Single changes to a nanobody modelled against a mycobacterial nitrate reductase

The target was a nitrate reductase from Mycobacteriaceae, or possibly one domain of it: MQHRTVWQGSALLLKRPDERFPARLATVEEMLGHLDAGFAILLGRTTAALRNLDTGAAVLDHTHTFGRRKHCSLLLTHWIADDNRERAVHRQAFVDAYRAGGVPPPAGVMPDHLAAVLEFAAHVDPEGGRQLLVEHRVPIAALQRALSDAGSPYAHAVAAVCATLPEVGAEEVRSVPGSGAAAETVGTQHVHLDVPPN

The starting binder was this nanobody: QVQLVESGGGMVQPGGSLRLSCAASGFTFSNFGMSWVRRAPGKGPEWVSVILALFGTTSYADSVEGRFTISRDNAKNTLYLQMNSLKPEDTALYYCARSYPGGIRSFSYWGQGTQVTVSS

A model of the two together, with the target as the first chain:
Amino acid sequence: MQHRTVWQGSALLLKRPDERFPARLATVEEMLGHLDAGFAILLGRTTAALRNLDTGAAVLDHTHTFGRRKHCSLLLTHWIADDNRERAVHRQAFVDAYRAGGVPPPAGVMPDHLAAVLEFAAHVDPEGGRQLLVEHRVPIAALQRALSDAGSPYAHAVAAVCATLPEVGAEEVRSVPGSGAAAETVGTQHVHLDVPPN
Amino acid sequence: QVQLVESGGGMVQPGGSLRLSCAASGFTFSNFGMSWVRRAPGKGPEWVSVILALFGTTSYADSVEGRFTISRDNAKNTLYLQMNSLKPEDTALYYCARSYPGGIRSFSYWGQGTQVTVSS
């Protein structure tokens, strides 16, 4: 229940801003009142930083952060494999999870898009969605580290997601393709999650 | 001040069609998943369909899949349910519900409902 609220709040923040973005921030702010302080602080930091931007600036910031900068992809298979064929194999786990939860894969977005996974976990199948997030907690932690290194306020929202999952060691994050030699561990629990290449 | 107002119910013969509408106010409609729930005479609530907020993902109960279509118009703050090939077992009071953290079966608000009656 706390985790579902974190997942939905994070999904709202991670989706590309549009003309309804100011109302989206207000919705997340309302959600903060229902969260434990640790989660509320993290999501609140992202929300506050984004509120300082008009919608046009927020769109450009989102595009620059996730679309044009290397190493900050919202597509979780980007962190698992460099090859499109391998990524397609790994994407099947997401497609299978959506179908097991009773929905088709989301249209108009890749099935491994973090915001889509979070919305699925929050509203459709919390058990199946949590399992999918746990299985990909190393890619999510790598994204969080990359955002933090770039100084992005989105780092806090992804950190809130990581805080709902078992912790990941720094060595596990360093083994992720494209993650680079990042600093200290985020969400510290030593759980090995290597996904072998095809 | 969240309000959900259903309309479009009525009497129809088996095999017929109806389109339900739900006018939403008092919240930012586009940020919430929305569901249709129905209550047949003498029975508890049955979830019918959901449409999610961010990516428009839809899902249907097995009993209506292929016959009903959920849709939304965020500009008009309106949720729709197109019901085709109606059967007597579809007779129920149909509610529009706002989904919030807790999944598609966990509703924070719903309307008063609109009656659908399918009889020969």
């Amino acid at each position: 229940m706390q985790h579902r609220t974190v997942w939905q709040g994070s999904a709202l923040l991670l989706k590309r801003p549009d003309e309804r973005f100011p109302a989206r921030l207000a919705t997340v702010e309302e959600m903060l009142g229902h969260l434990d302080a640790g989660f509320a602080i993290l999501l609140g930091r992202t929300t506050a930083a984004l509120r300082n931007l008009d919608t046009g600036a927020a769109v450009l910031d989102h595009t620059h952060t996730f679309g044009r900068r290397k190493h900050c992809s919202l597509l979780l298979t980007h962190w698992i494999a460099d090859d499109n064929r391998e990524r397609a194999v790994h994407r099947q786990a997401f497609v299978d999870a959506y179908r097991a939860g009773g929905v088709p894969p989301p249209a108009g977005v890749m099935p491994d898009h973090l915001a889509a996974v979070l919305e699925f976990a929050a509203h459709v199948d919390p058990e199946g969605g949590r399992q999918l997030l746990v299985e990909h907690r190393v890619p999510i932690a790598a994204l969080q580290r990359a955002l933090s290194d770039a100084g992005s306020p989105y780092a806090h929202a992804v950190a809130a997601v990581c805080a709902t999952l078992p912790e990941v060691g720094a060595e596990e994050v360093r083994s992720v393709p494209g993650s680079g030699a990042a600093a200290e561990t985020v969400g510290t629990q030593h759980v090995h999650l290597d996904v072998p290449p095809n | 001040q969240v309000q959900l107002v259903e309309s479009g119910g009525g009497m129809v013969q088996p095999g017929g069609s109806l389109r339900l509408s739900c006018a939403a106010s008092g919240f930012t409609f586009s940020n919430f998943g929305m569901s249709w729930v129905r209550r047949a005479p003498g029975k508890g609530p049955e979830w019918v369909s959901v449409i999610l907020a961010l990516f428009g993902t839809t899902s249907y109960a097995d009993s209506v899949e292929g016959r009903f279509t959920i849709s939304r118009d965020n500009a008009k703050n309106t949720l729709y349910l197109q019901m085709n090939s109606l059967k007597p077992e579809d007779t129920a009071l149909y509610y529009c519900a706002r989904s919030y953290p807790g999944g598609i079966r966990s509703f924070s608000y719903w309307g008063q409902g609109t009656q659908v009656t399918v009889s020969s």

The site was mostly helical. On the target, it took in helix residues from Arg4 to Leu12, Ala23 to His34 and Ala115 to Pro126, along with loop residues including Lys15, Arg20 and several from Gly102 to His113. We will number each chain sequentially, without an antibody scheme, and call the nanobody's binding loops CDR1, CDR2 and CDR3.

All the structures and binding outcomes were computed, and none was measured. Each variant was made from, and compared with, the best design so far, which we will call the current lead.

1. With p.Asn31Asp, in CDR1, interaction with the target was predicted to be favoured. The starting binder could not be placed reliably, whereas this variant rested Asp31 against the target's Leu12, Arg24 and Thr27, with a hydrogen bond to Thr27. A short acidic side chain plausibly suited a spot with both a hydroxyl and a positive charge nearby. This variant became the current lead.

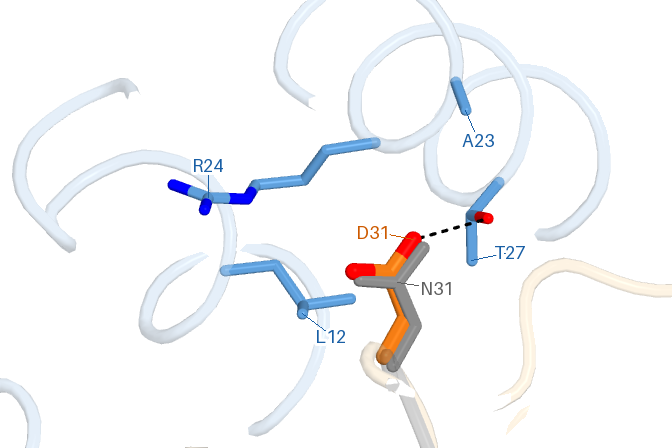
The p.Asn31Asp change, with the old side chain in gray, the new one in orange, and target Leu12, Ala23, Arg24 and Thr27 in blue. In every panel, a dashed line is a polar contact in that particular model; the discussion ignores those that don't recur across predictions.

2. For p.Leu52Glu, in CDR2, the computed result was a large loss of binding relative to the current lead. Leu52 had lain against the target's Glu119, His123 and Val124, and with glutamate no dependable pose emerged. The change probably removed a useful nonpolar surface while bringing a negative charge close to that of Glu119.

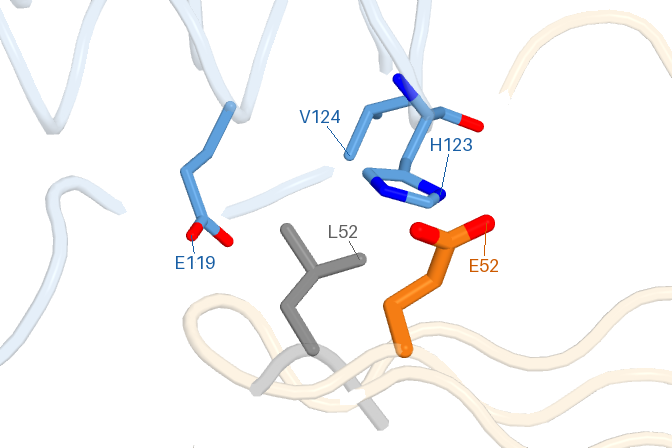
The p.Leu52Glu change, with target Glu119, His123 and Val124.

3. Carrying p.Gly103Ser, in CDR3, the binder was expected to bind about as before. Glycine only grazed the target's Met1, and serine did the same. There seemed to be room for a small side chain but little for it to gain, and glycine stayed.

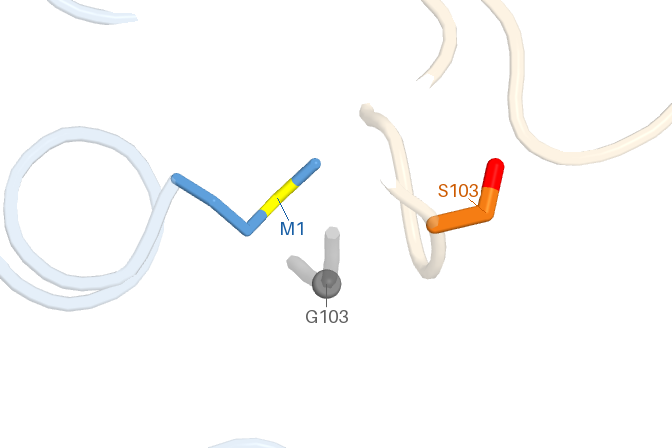
The p.Gly103Ser change near target Met1, with the old binder laid onto the new pose.

4. Under p.Ser30Asp, in CDR1, the predicted interaction was essentially unaffected. Ser30 had leaned on the target's Arg20, and aspartate kept that contact and added a salt bridge. Elsewhere, the binder's Tyr100 lost its packing against target Met31. The two effects may have cancelled, or the salt bridge may have been worth little in competition with water. The change was not kept.

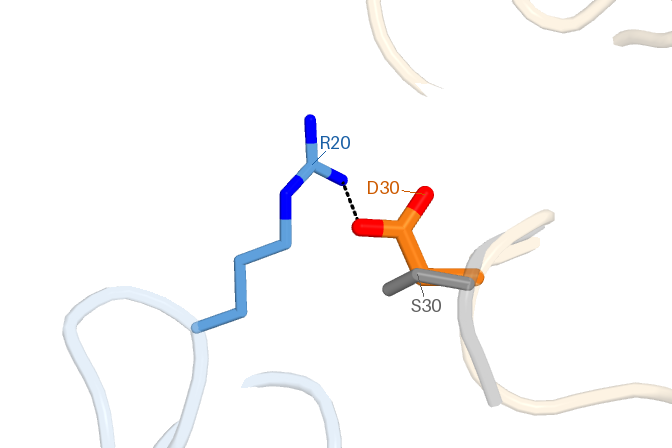
The p.Ser30Asp change, with target Arg20.

5. When p.Thr57Ser, in CDR2, was examined, the result was a loss in predicted binding. Thr57 had packed against the target's Val103, while the serine variant could not be positioned with confidence. Serine keeps threonine's hydroxyl but lacks its methyl group, which suggested that this small nonpolar contact with valine mattered.

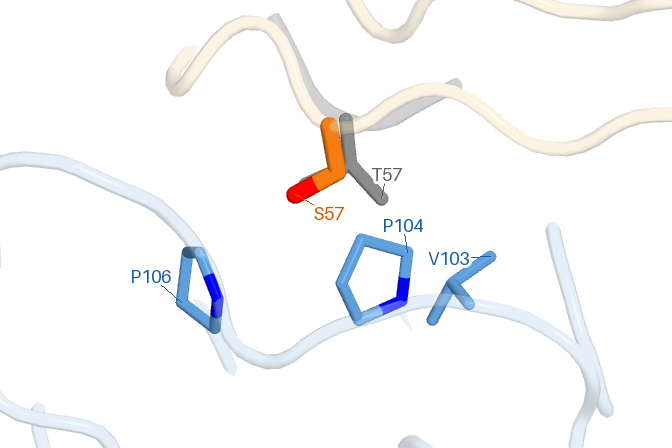
The p.Thr57Ser change, with target Val103, Pro104 and Pro106.

6. With p.Thr58Tyr, also in CDR2, the binder was predicted to bind less readily. Thr58 had only brushed the target's Val103 and Pro104, yet tyrosine left the complex without a convincing arrangement. The ring may have been hard to accommodate, or threonine may have supported the local backbone, but such faint contacts could not settle the matter.

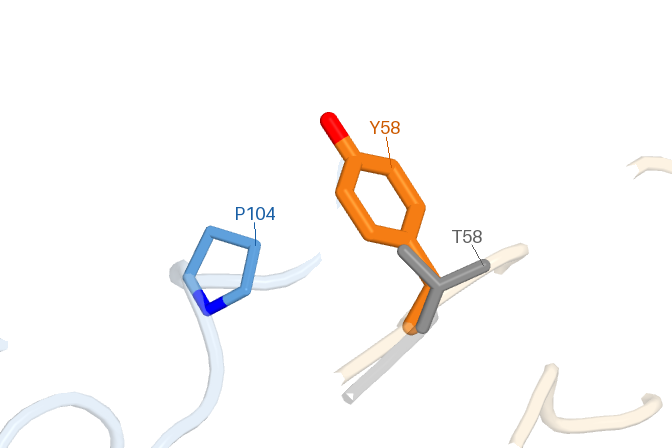
The p.Thr58Tyr change, with target Pro104.

7. Under p.Asp31Leu, in CDR1, the modelled interaction was disfavoured. Asp31 had touched the target's Leu12, Arg24 and Thr27, and the leucine variant had no reliable placement. Leucine's side chain could neither hydrogen-bond to Thr27 nor complement the charge of Arg24, so nonpolar packing alone seemed insufficient here.

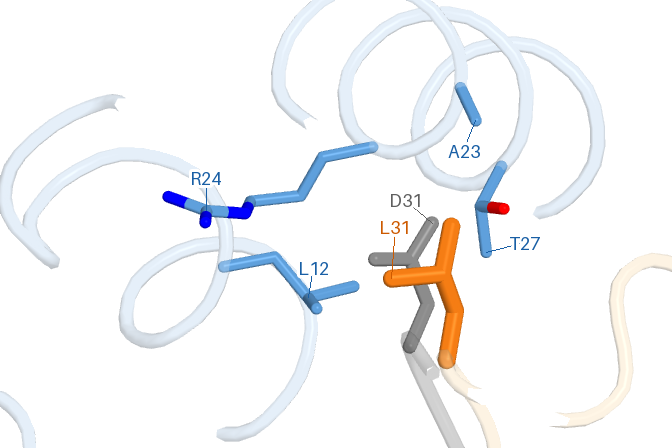
The p.Asp31Leu change, with target Leu12, Ala23, Arg24 and Thr27.

8. For p.Ser108Asp, in CDR3, the result was a large gain in predicted binding over the current lead. Neither serine nor aspartate made a steady contact with the target, so the contacts did not explain it. An effect on loop shape or overall charge was possible, though speculative. The current lead now carried p.Asn31Asp + p.Ser108Asp.

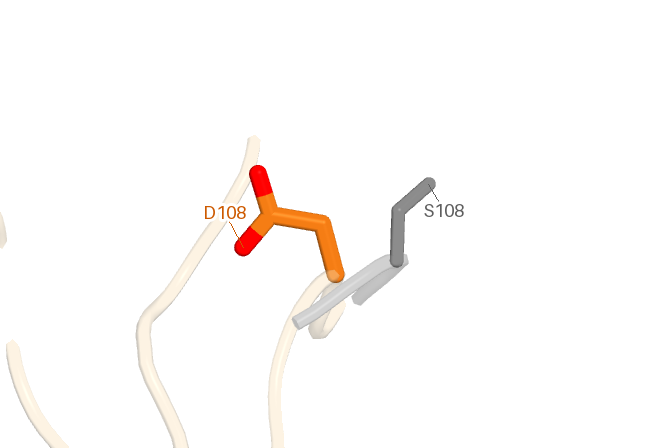
The p.Ser108Asp change, with no target residue close enough to be drawn.

9. Carrying p.Pro101Leu, in CDR3, the binder was expected to bind less readily. Pro101 had nestled against the target's Arg4, Thr5, Gln8 and His123, with a backbone hydrogen bond to Thr5. Leucine lay against target His34 instead. The binder's Gly102 gained a backbone hydrogen bond to target Arg4, and its Ile104 reached target Val124, but these apparently did not make up for the contacts given away. Proline stayed.

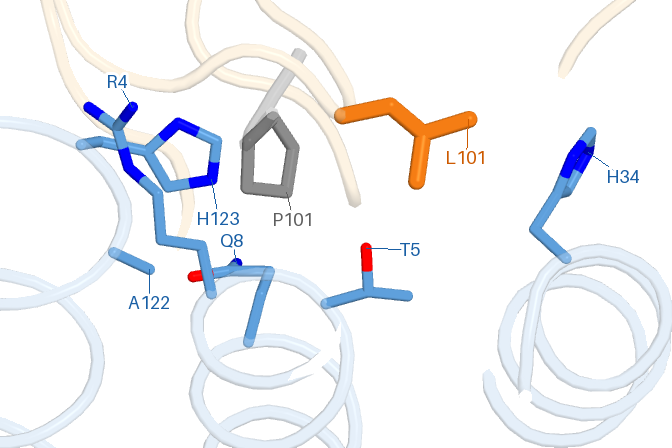
The p.Pro101Leu change, with target Arg4, Thr5, Gln8, His34, Ala122 and His123.

10. Under p.Phe32Leu, in CDR1, interaction was predicted to be strongly disfavoured. Both side chains rested on the target's Thr27, so the contacts alone did not account for the drop. The broad, flat ring may have filled the space better or braced the neighbouring binder loops.

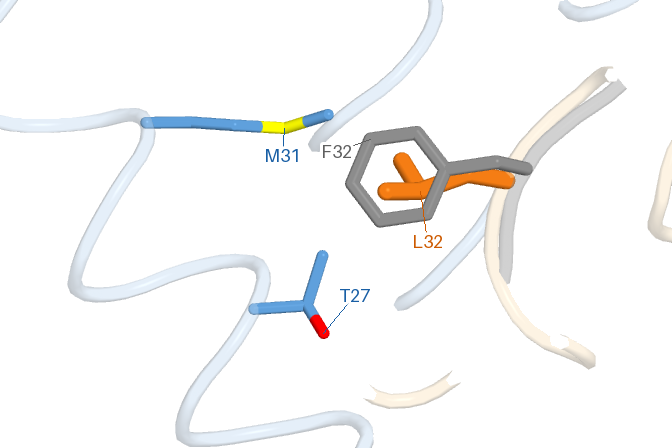
The p.Phe32Leu change, with target Thr27 and Met31.

11. Examining p.Ser99Asn, in CDR3, gave a gain in computed binding. Either residue merely skimmed the target's His123, but contacts shifted further along the loop. The binder's Gly102 gained backbone hydrogen bonds to target Arg4 and His123, while its Pro101 traded packing against target Arg4, Gln8 and His123 for packing against Met31. Asparagine therefore seemed to act indirectly, through how the loop sat. The current lead became p.Asn31Asp + p.Ser99Asn + p.Ser108Asp.

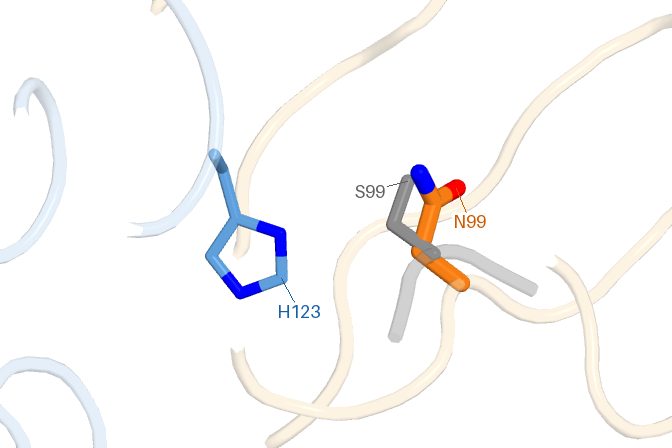
The p.Ser99Asn change, with target His123.

12. With p.Leu54Ser, in CDR2, the binder was predicted to bind far less readily. Leu54 had been tucked among the target's Ala11, Leu12, Lys15 and Glu119, its backbone hydrogen-bonded to Lys15 and Glu119. With serine there was no trustworthy pose. Serine could in principle make the same backbone bonds, so the likelier cause was the loss of nonpolar bulk, which can pack against the carbon chains even of charged residues.

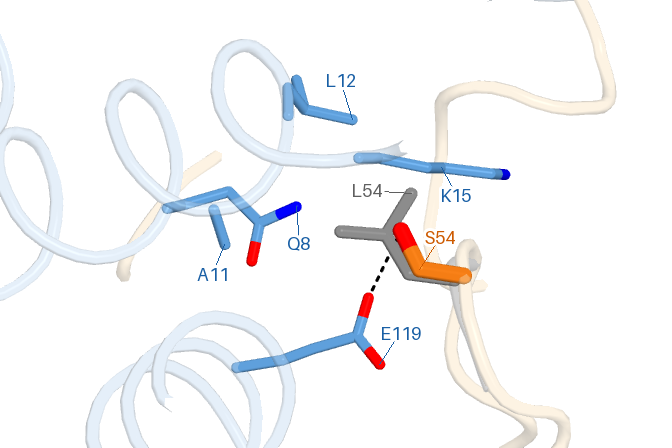
The p.Leu54Ser change, with target Gln8, Ala11, Leu12, Lys15 and Glu119.

13. Under p.Thr58Lys, in CDR2, the predicted interaction was disfavoured. Lysine, like threonine, scarcely reached the target's Val103 and Pro104. Elsewhere, binder Ser59 gained a hydrogen bond to the backbone of target Gly102, and binder Pro101 gained packing against target Arg4 and Thr5. However, a salt bridge that the current lead made from Asp31 to target Arg24 disappeared, as did backbone hydrogen bonds from binder Phe55 to target Glu119 and from Pro101 to Thr5. Since tyrosine had also fared worse, threonine perhaps helped to hold CDR2 in shape.

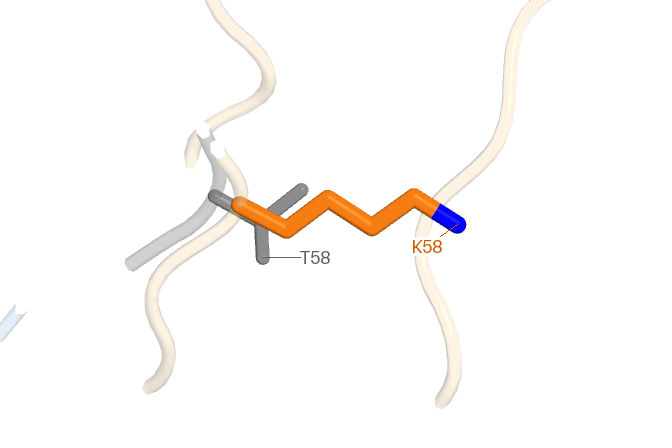
The p.Thr58Lys change, with no target residue near enough to be drawn.

14. For p.Leu52Glu, now made in the updated lead, the result was a large loss of predicted binding. Here Leu52 had packed against the target's Glu119 and His123, and glutamate again left the binder without a credible placement. Seeing this in two backgrounds strengthened the inference that an acid was poorly suited beside Glu119.

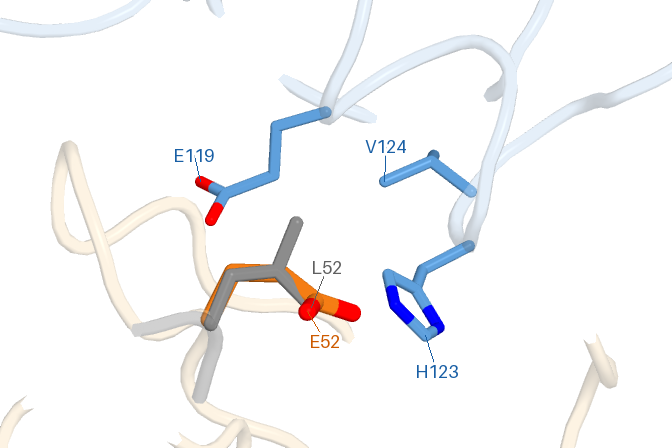
The p.Leu52Glu change, shown with target Glu119, His123 and Val124.

15. Carrying p.Gly102Glu, in CDR3, the binder was expected to bind less readily. The glycine backbone had hydrogen-bonded to the target's Arg4 and His123, whereas glutamate only grazed Thr5 and His34. Binder Gly103 also lost its backbone bond to His123, and binder Ile104 its contact with Arg4. The binder's Tyr100 gained packing against target Met31 and His34, and its Pro101 moved from Met31 to Arg4. Glycine's small size and flexibility had probably allowed the backbone a close approach.

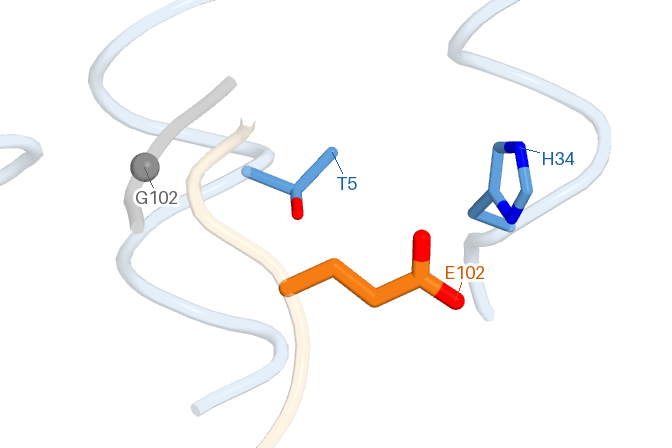
The p.Gly102Glu change near target Thr5 and His34, with the old binder laid onto the new pose.

16. Under p.Pro101His, in CDR3, the modelled interaction was about the same. Histidine preserved the backbone hydrogen bond to the target's Thr5 and the packing against Met31, and added contacts with Gln8 and Thr27 to no evident benefit. Leucine had lost the Thr5 bond in an earlier lead, so keeping it may have mattered more than having proline itself. The current lead was unchanged.

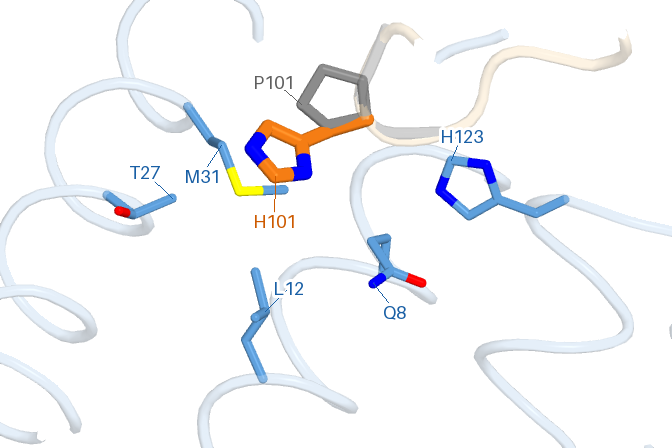
The p.Pro101His change, with target Gln8, Leu12, Thr27, Met31 and His123.

17. When p.Ser59Tyr, in CDR2, was examined, computed binding fell far below that of the current lead. Serine had hardly touched the target's Gly102 and Val103, while tyrosine packed against both. However, binder Phe55 lost its backbone hydrogen bond to target Glu119. Binder Pro101 lost its bond to target Thr5 and its contact with Met31, settling against Gln8 and His123 instead. The larger ring seemed to gain local contact by displacing the binder elsewhere.

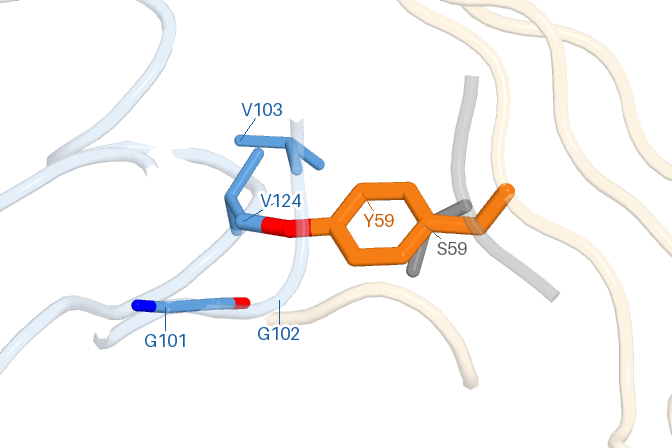
The p.Ser59Tyr change, with target Gly101, Gly102, Val103 and Val124.

18. With p.Asp31Glu, in CDR1, the binder was predicted to bind far less readily. Glutamate retained the salt bridge to the target's Arg24 and the packing against Arg24 and Thr27, but lost the hydrogen bond to Thr27 and the contact with Leu12. Taken with asparagine and leucine, this suggested that the position needed aspartate's short reach as well as its charge.

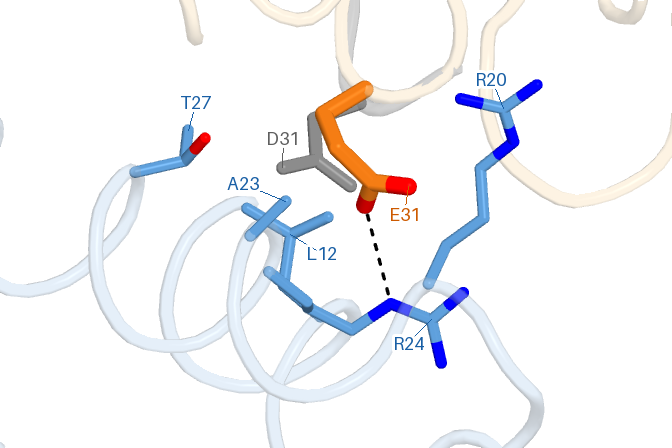
The p.Asp31Glu change, with target Leu12, Arg20, Ala23, Arg24 and Thr27.

The best design overall was p.Asn31Asp + p.Ser99Asn + p.Ser108Asp, which had a confidently modelled interface and was predicted to bind far better than the start. Its sequence was: QVQLVESGGGMVQPGGSLRLSCAASGFTFSDFGMSWVRRAPGKGPEWVSVILALFGTTSYADSVEGRFTISRDNAKNTLYLQMNSLKPEDTALYYCARNYPGGIRSFDYWGQGTQVTVSS

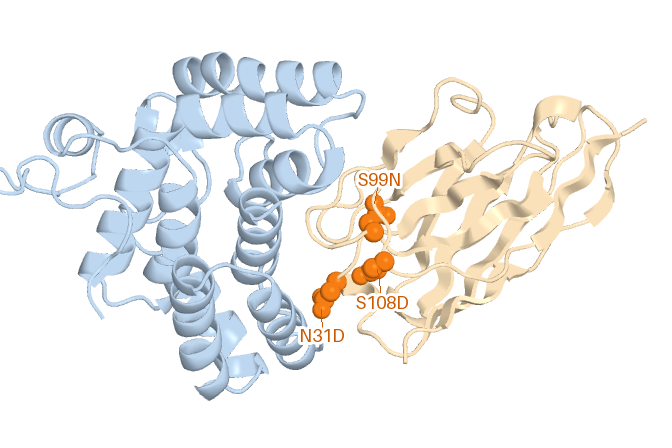
The whole final complex, with the target in pale blue, the binder in pale orange, and the side chains changed by p.Asn31Asp + p.Ser99Asn + p.Ser108Asp as orange spheres.

So what did this target want from a binder? In CDR1, the predictions favoured a short acid at position 31, meeting target Arg24 and Thr27, and an aromatic ring at 32. In CDR2, they favoured nonpolar leucines at 52 and 54, around target Glu119, and threonine at 57 against target Val103. The binder's Phe55, never varied, lay against target Lys15, Pro106, Val109, Ala115 and Ala116, while the backbone of binder residues 53 to 55 hydrogen-bonded to Glu119.

In CDR3, the predictions favoured a loop that brought its backbone to target Arg4, Thr5 and His123, with proline or histidine at 101, glycine at 102 and a small residue at 103. The binder's Ile104, also never varied, supplied nonpolar packing beside them. Its Asn99 and Asp108 were preferred despite little or no direct contact.

The predictions argued against glutamate at binder positions 31, 52 and 102, leucine at 31 and 101, smaller side chains at 32, 54 and 57, and bulkier ones at 58 and 59. On the whole, they favoured preserving the existing packing and backbone hydrogen bonds over adding contacts at the edge of the site.